Scientist: One residue stands out at this site on elongation factor P: a glutamate, the only acid among mostly small, polar and greasy neighbours. Here is the target, from Sphingomonadaceae: MLLALSLAAAAPPAFAVPGGEIGTLPTGRYQCERQDDATGLVSIRIPEGDFRVRASSSYAAEGKRGSYLLTGDHMVMTSGPFEGRAFRRASYGSLREIGSSGEPGKVRCVLGMRVMP
And here is the starting nanobody, our first incumbent: QVQLQESGGGLVQAGGSLRLSCAASGRISSTFAMGWFRQAPGKEREFVATVFRSSGLTVYADFVKGRFTLSRDNAKNMVYLQMNSLKPEDTAVYYCGAIDPDSGSFANLADFYWGQGTQVTVSS

Backbone model:
Amino acid sequence: MLLALSLAAAAPPAFAVPGGEIGTLPTGRYQCERQDDATGLVSIRIPEGDFRVRASSSYAAEGKRGSYLLTGDHMVMTSGPFEGRAFRRASYGSLREIGSSGEPGKVRCVLGMRVMP
Amino acid sequence: QVQLQESGGGLVQAGGSLRLSCAASGRISSTFAMGWFRQAPGKEREFVATVFRSSGLTVYADFVKGRFTLSRDNAKNMVYLQMNSLKPEDTAVYYCGAIDPDSGSFANLADFYWGQGTQVTVSS
Repeated sequence: MLLALSLAAAAPPAFAVPGGEIGTLPTGRYQCERQDDATGLVSIRIPEGDFRVRASSSYAAEGKRGSYLLTGDHMVMTSGPFEGRAFRRASYGSLREIGSSGEPGKVRCVLGMRVMP
Repeated sequence: QVQLQESGGGLVQAGGSLRLSCAASGRISSTFAMGWFRQAPGKEREFVATVFRSSGLTVYADFVKGRFTLSRDNAKNMVYLQMNSLKPEDTAVYYCGAIDPDSGSFANLADFYWGQGTQVTVSS
């Protein structure tokens, strides 16, 4: 029964992202929602997942700040209250939340207001 | 300030391995990220891998595809890049970079502290 203990020491998440250019997201408030599988026509708001993208590769959520790393269309929140959340940019101002292996999730976060820095 | 010193570069045959090391000294807080960029002649400096000191969160460029592994020793302020299955395309100067994302932007290379670079050359 030694097993479970050693395995419980889960390694910190590791993300593979497209190489090359590091960029920034459009600034402003991103509002998150989950697709309701029952109808396919209804998205369920998840306001607790919302965040505001700020200048200089930062975001704000839950009254606190954090950083993000955007390479190509992959974004990982690297500190702050949402550390470890990762996204694939689907289009300008639209992000699909993904798992650490890149698997797409059901959460989408969309820029609702464009705010100049 | 922060000073960075790379080591471990050299000439290696395709398919071979190298281990790069970066020693950091100076004022490094728990919010820092440390990692590796590379720059081939005539190309822009590109992201390779980074690790965040407090959480251990690690991000890799897709082109390394499990061939490179970043590790750290926070007690010694060291990060390491184990590079396996090297290809001629990996030939570049590899730079250790450090940034405090609380005060700087990953998108702005001037916000990083940089080492002097170490040459990696992969022959076919």
The glutamate is E83. What meets it, and what surrounds it?

Colleague: The binder's S55, in CDR2, hydrogen-bonds to E83. Nearby, F52 and L57 pack on the target's T78, while V59 covers V17 and L69. From CDR3, F106 lies on Y68 and L69, S105 meets S56 and S57, and A107 sits against I22 and G23. Framework residue F47 also covers I22 and L69. Numbers simply count along each chain. Both the structures and the verdicts are computed by a model, not measured in an assay, so real binding is unknown.

Scientist: Start in CDR3, with P101V. How does that round go?

Colleague: It comes out behind in the prediction, so the incumbent stays. P101 packs on the target's S67, and V101 still does. F106 even gains contact with I22. The contacts don't explain the drop.

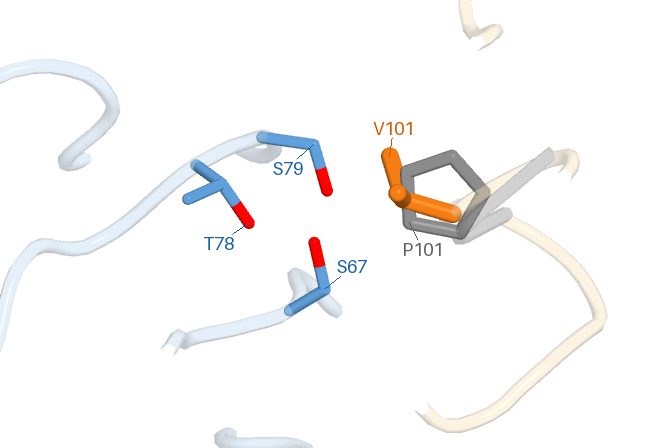
P101V in close-up, old side chain gray, new one orange and target residues S67, T78 and S79 blue, with the old binder laid onto the new pose. Dashes in these pictures mark polar contacts in a single prediction; a bond that most other predictions lack is treated as absent in the text.

Scientist: Next, two changes together in CDR2: L57E and V59R.

Colleague: Computed binding goes down sharply, and the incumbent stays. L57 packs on the target's P13, F15 and T78, and V59 on V17 and L69. With E57 and R59, the model can't place the binder with confidence. Charged side chains probably suit these largely greasy contacts poorly, though the pair can't be separated.

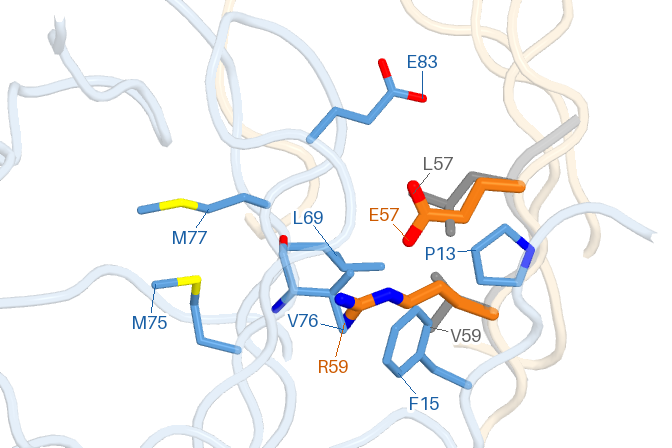
L57E and V59R, laid onto the earlier design's pose, near target residues P13, F15, L69, M75, V76, M77 and E83.

Scientist: What about F112Y, near the end of CDR3? It adds only a hydroxyl.

Colleague: This one comes out far ahead in the prediction and becomes the incumbent. F112 has no steady target contact, and Y112 just grazes I22. The larger difference is a shifted pose: E46 and F47 now pack on G20, and F47 gains a backbone hydrogen bond there. In exchange, L57 and T58 let go of F15, and V59 leaves V17. The new framework contacts may help, but why one hydroxyl would bring them about isn't clear.

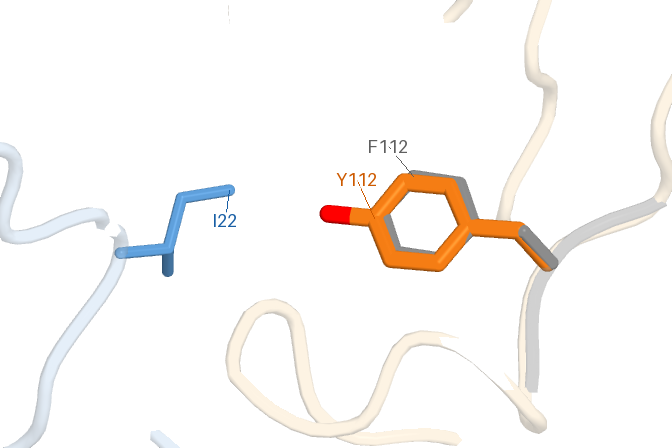
F112Y beside target residue I22, with the old binder laid onto the new pose.

Scientist: Now three changes to that incumbent: F52I and S55H in CDR2, with Y112G in CDR3.

Colleague: Far behind, so Y112 and the rest of the incumbent stay. I52 touches T78 only lightly, H55 has lost the hydrogen bond to E83, and G112 reaches nothing. The pose shifts again, and F47 loses its packing on G20 and T71. Losing the polar link to E83 may contribute, but three changes came together.

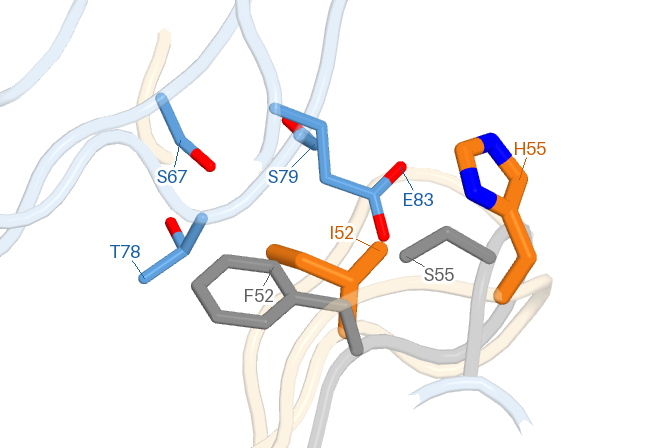
F52I and S55H near target residues S67, T78, S79 and E83, with the old binder laid onto the new pose.

Scientist: E83 is acidic, so consider arginines: F52R with S55R.

Colleague: Computed binding falls a long way, and the incumbent holds. Yet the new contacts look attractive: R55 forms a salt bridge with E83, while R52 hydrogen-bonds to S79 and to the backbone of T78. Elsewhere, the binder's D62 loses its salt bridge with the target's R88, F47 leaves G20, and the binder's E44 sits close to the target's E21, like charge near like. Those losses may outweigh the gains.

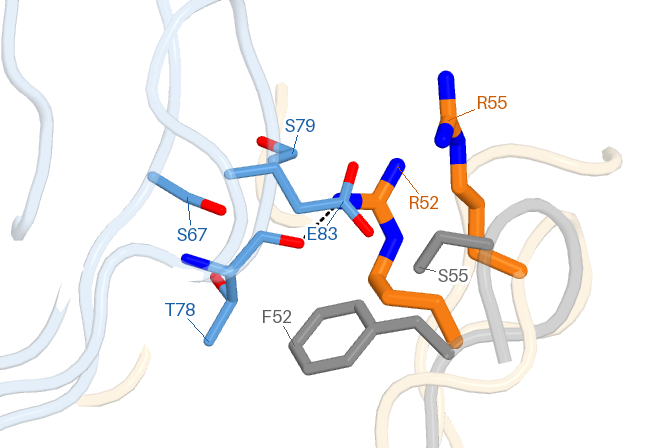
F52R and S55R near target residues S67, T78, S79 and E83.

Scientist: Does P101V behave differently in this new incumbent?

Colleague: Alone again, it comes out behind, this time by a wide margin, so P101 remains. V101 actually packs on S67 more firmly than P101 did. But the pose moves: F47 loses G20 and T71, while T58 and Y60 pick up backbone hydrogen bonds with F15. The loss of F47's contacts is a plausible reason.

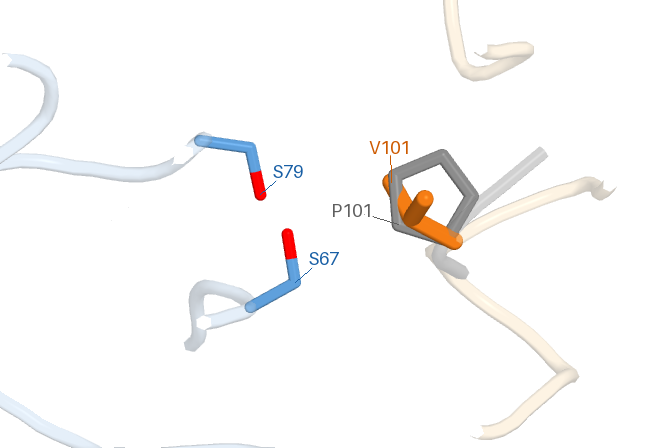
P101V near target residues S67 and S79.

Scientist: Then a bigger side chain in CDR2, V59W, together with P101S and A107S in CDR3.

Colleague: The trio comes out behind, and the incumbent is unchanged. W59 reaches more of the target than V59 did, covering L69, H74, M75 and V76 and hydrogen-bonding to T71. S101 makes the same faint contact with S67, and S107 keeps I22 but loses G23. D62 also drops its salt bridge with R88, which may offset what the tryptophan gains.

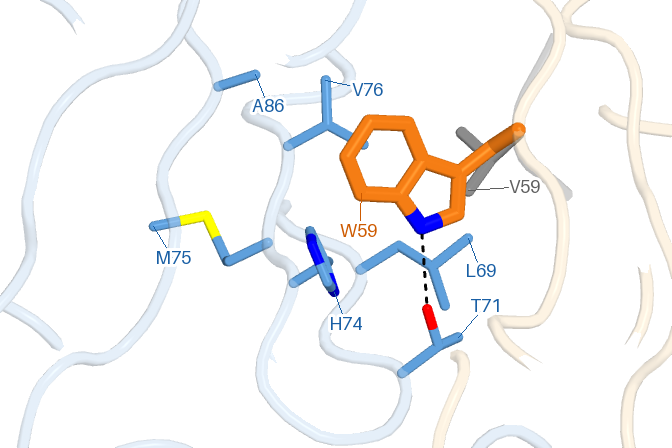
V59W near target residues L69, T71, H74, M75, V76 and A86.

Scientist: And F52H with S105P, one change in CDR2 and one in CDR3?

Colleague: A large drop in computed binding; the incumbent stays. F52 had packed on T78, and S105 had packed on S56 and hydrogen-bonded to S57. No reliable placement emerges for H52 or P105. Proline has no hydroxyl to replace serine's, which may matter, but H52 arrived at the same time.

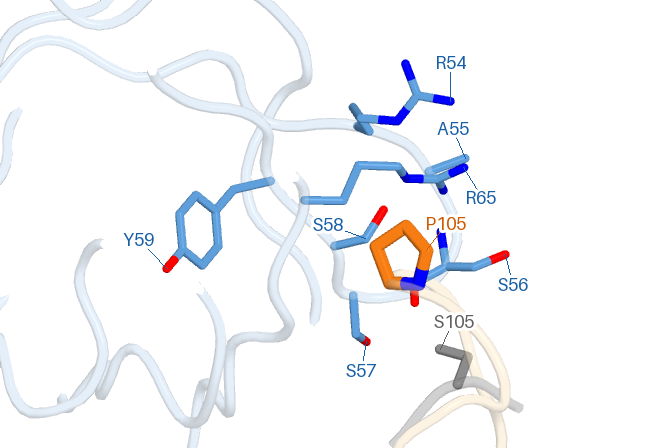
S105P, laid onto the earlier design's pose, near target residues R54, A55, S56, S57, S58, Y59 and R65.

Scientist: Three in CDR3 next: G104N, F106Y and Y112D.

Colleague: Far behind, with the incumbent kept. F106 packs on S57, Y68 and L69, while G104 only brushes S56 and Y112 only brushes I22. The model is unsure where the altered binder sits, so it offers no dependable new contacts. A charge at D112 beside greasy I22 is one possible problem; the round can't single it out.

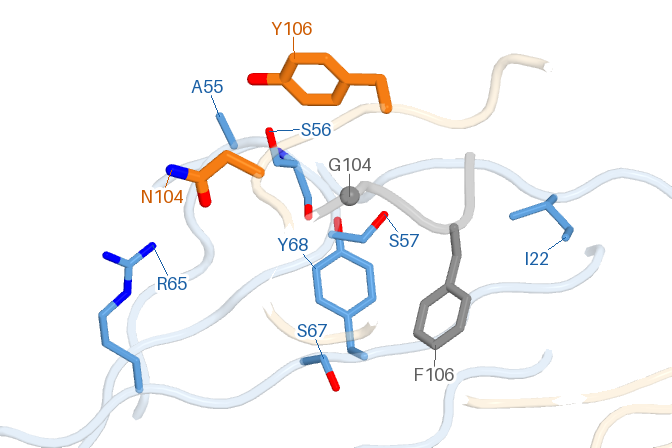
G104N and F106Y, laid onto the earlier design's pose, near target residues I22, A55, S56, S57, R65, S67 and Y68.

Scientist: Try F32M in CDR1 with F52Q and S54R in CDR2.

Colleague: The prediction puts this set ahead, and all three changes are carried forward. Q52 still packs on T78, and its side chain adds a hydrogen bond to that residue's backbone. M32 and R54, like the residues they replace, have no steady target contact. L57 gains G84, and F106 swaps S57 for T78. Q52's combination of packing and polarity may help, but the credit can't be divided.

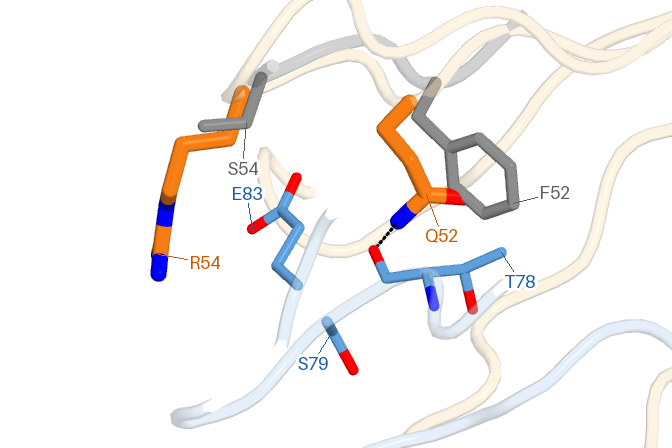
F52Q and S54R near target residues T78, S79 and E83.

Scientist: From there, Q52I in CDR2 with P101V in CDR3.

Colleague: Computed binding goes up, and the pair joins the incumbent. I52 gives up the hydrogen bond but keeps packing on T78. V101 trades its packing on S67 for a backbone hydrogen bond to R65. Framework residue F63 now packs on V17 and forms a backbone hydrogen bond with P18, and L57 moves from T78 to V76. Those added contacts may be the reason. P101V had fallen behind alone, so its effect seems to depend on its surroundings.

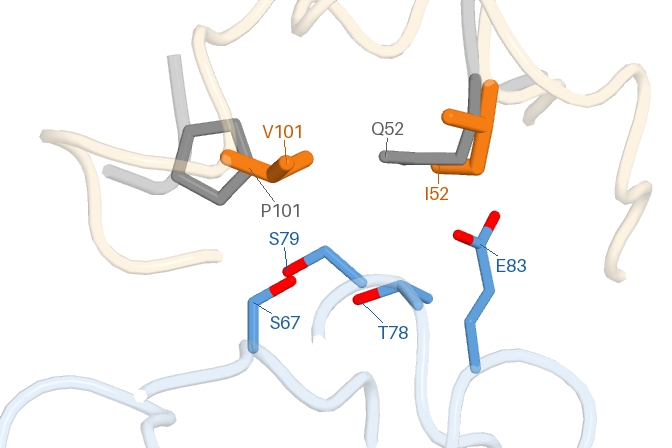
Q52I and P101V near target residues S67, T78, S79 and E83.

Scientist: S55E in CDR2 and F106L in CDR3?

Colleague: Well behind, so both originals stay. E55 loses the bond to E83, as expected when two acids face each other. L106 keeps L69 but loses Y68 and T78, and F63 lets go of V17 and P18. Like charges offer a likely reason, but the smaller, non-aromatic L106 may share the blame.

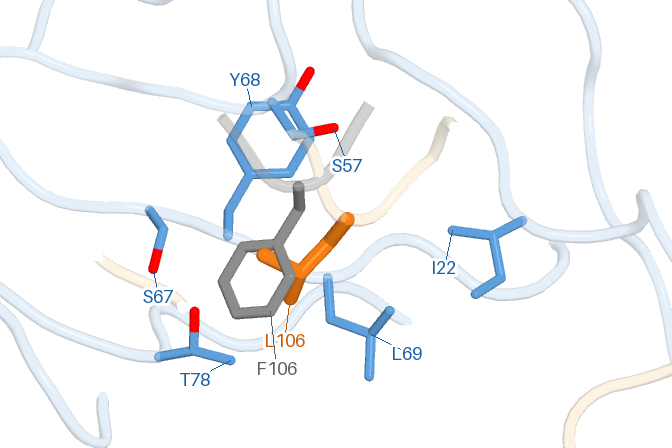
F106L near target residues I22, S57, S67, Y68, L69 and T78.

Scientist: I52Y, F106S and Y112R, then.

Colleague: Computed binding plunges, and the incumbent stands. F106 covers Y68, L69 and T78, and I52 packs on T78. With Y52, S106 and R112 in place, the model finds no trustworthy pose. Serine is too small and polar to replace phenylalanine's greasy cover, a plausible factor among three.

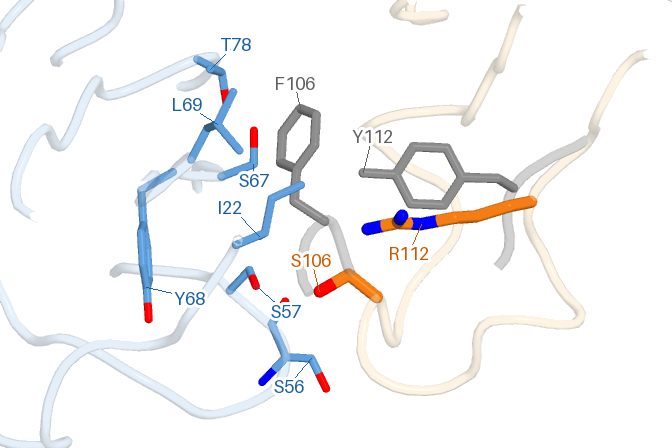
F106S and Y112R, laid onto the earlier design's pose, near target residues I22, S56, S57, S67, Y68, L69 and T78.

Scientist: A single, small change in CDR3: A107G.

Colleague: It comes out behind, and A107 stays. A107 lightly touches I22, G23, T24 and S57. G107 instead forms a backbone hydrogen bond to S57, and S105 gains one to the backbone of S56. Against that, L57 loses V76 and F63 loses its backbone bond with P18. Those losses may cost more than the new bonds return.

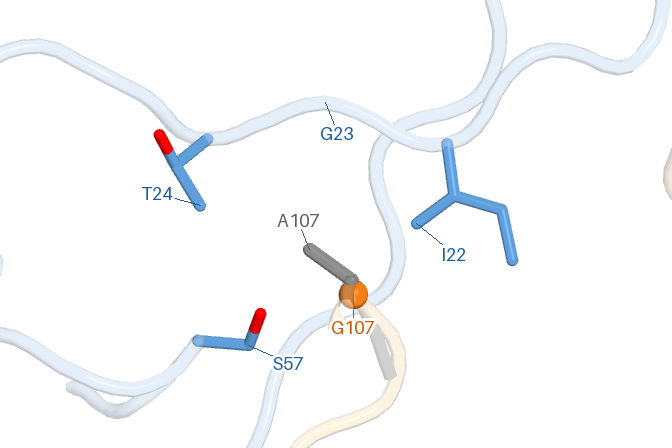
A107G near target residues I22, G23, T24 and S57.

Scientist: And three in CDR2: I52V, S55R and L57F.

Colleague: Far behind; the incumbent keeps I52, S55 and L57. R55 does form a salt bridge with E83. But the smaller V52 only grazes T78, F57 trades G84 for T78, and F63 loses both V17 and P18. Weaker packing may outweigh the new charge pair.

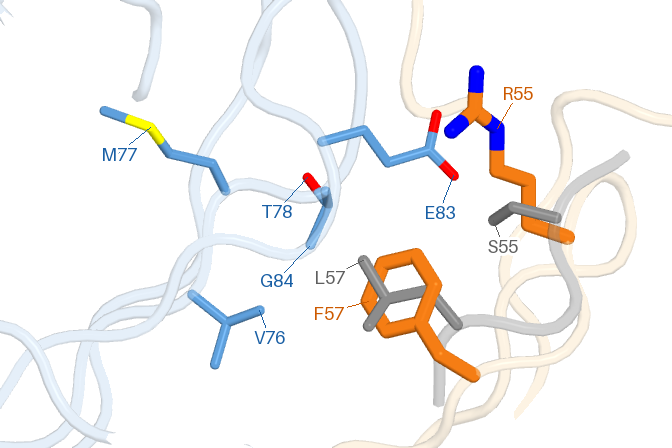
S55R and L57F near target residues V76, M77, T78, E83 and G84.

Scientist: Which design stands as the overall best?

Colleague: The one formed by Q52I and P101V. It differs from the start by F32M, F52I, S54R, P101V and F112Y, and is predicted to be far better than it: QVQLQESGGGLVQAGGSLRLSCAASGRISSTMAMGWFRQAPGKEREFVATVIRRSGLTVYADFVKGRFTLSRDNAKNMVYLQMNSLKPEDTAVYYCGAIDVDSGSFANLADYYWGQGTQVTVSS

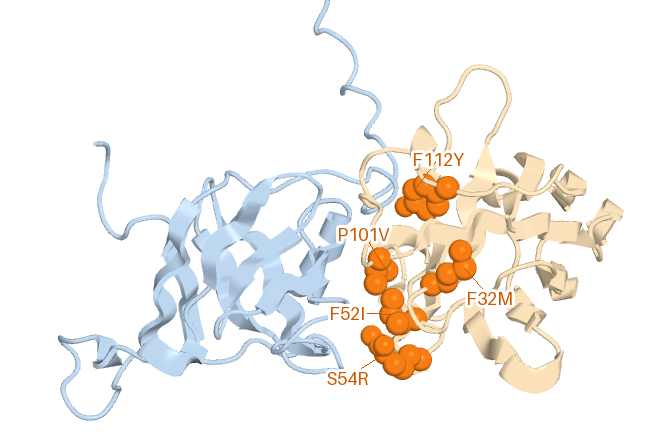
The whole final complex, target pale blue and binder pale orange, with the side chains that differ from the start as orange spheres.

Scientist: So what does this target want from a binder?

Colleague: The predictions favor a greasy core with a few well-placed polar contacts. F106 should stay a phenylalanine over Y68, L69 and T78; tyrosine, leucine and serine there all sat in losing sets. L57 and V59 favor modest greasy side chains, since neither charge nor a larger aromatic ring came out ahead, though always in company.

Opposite E83, a small polar serine at 55 is favored. Arginine lost twice despite its salt bridge, and histidine and glutamate lost too, each time alongside other changes. S105 suits S56 and S57, and A107 is best left as a small alanine: glycine lost alone, serine in a set.

Position 52 is more forgiving: glutamine and then isoleucine advanced, both packing on T78. V101 looks useful only in the right setting. Y112 has the clearest single gain, though its own contact is slight. Around these, keep the framework's hold: F47 on G20, F63 on V17 and P18, and D62 paired with R88. A new contact that disturbs that hold may be a poor trade.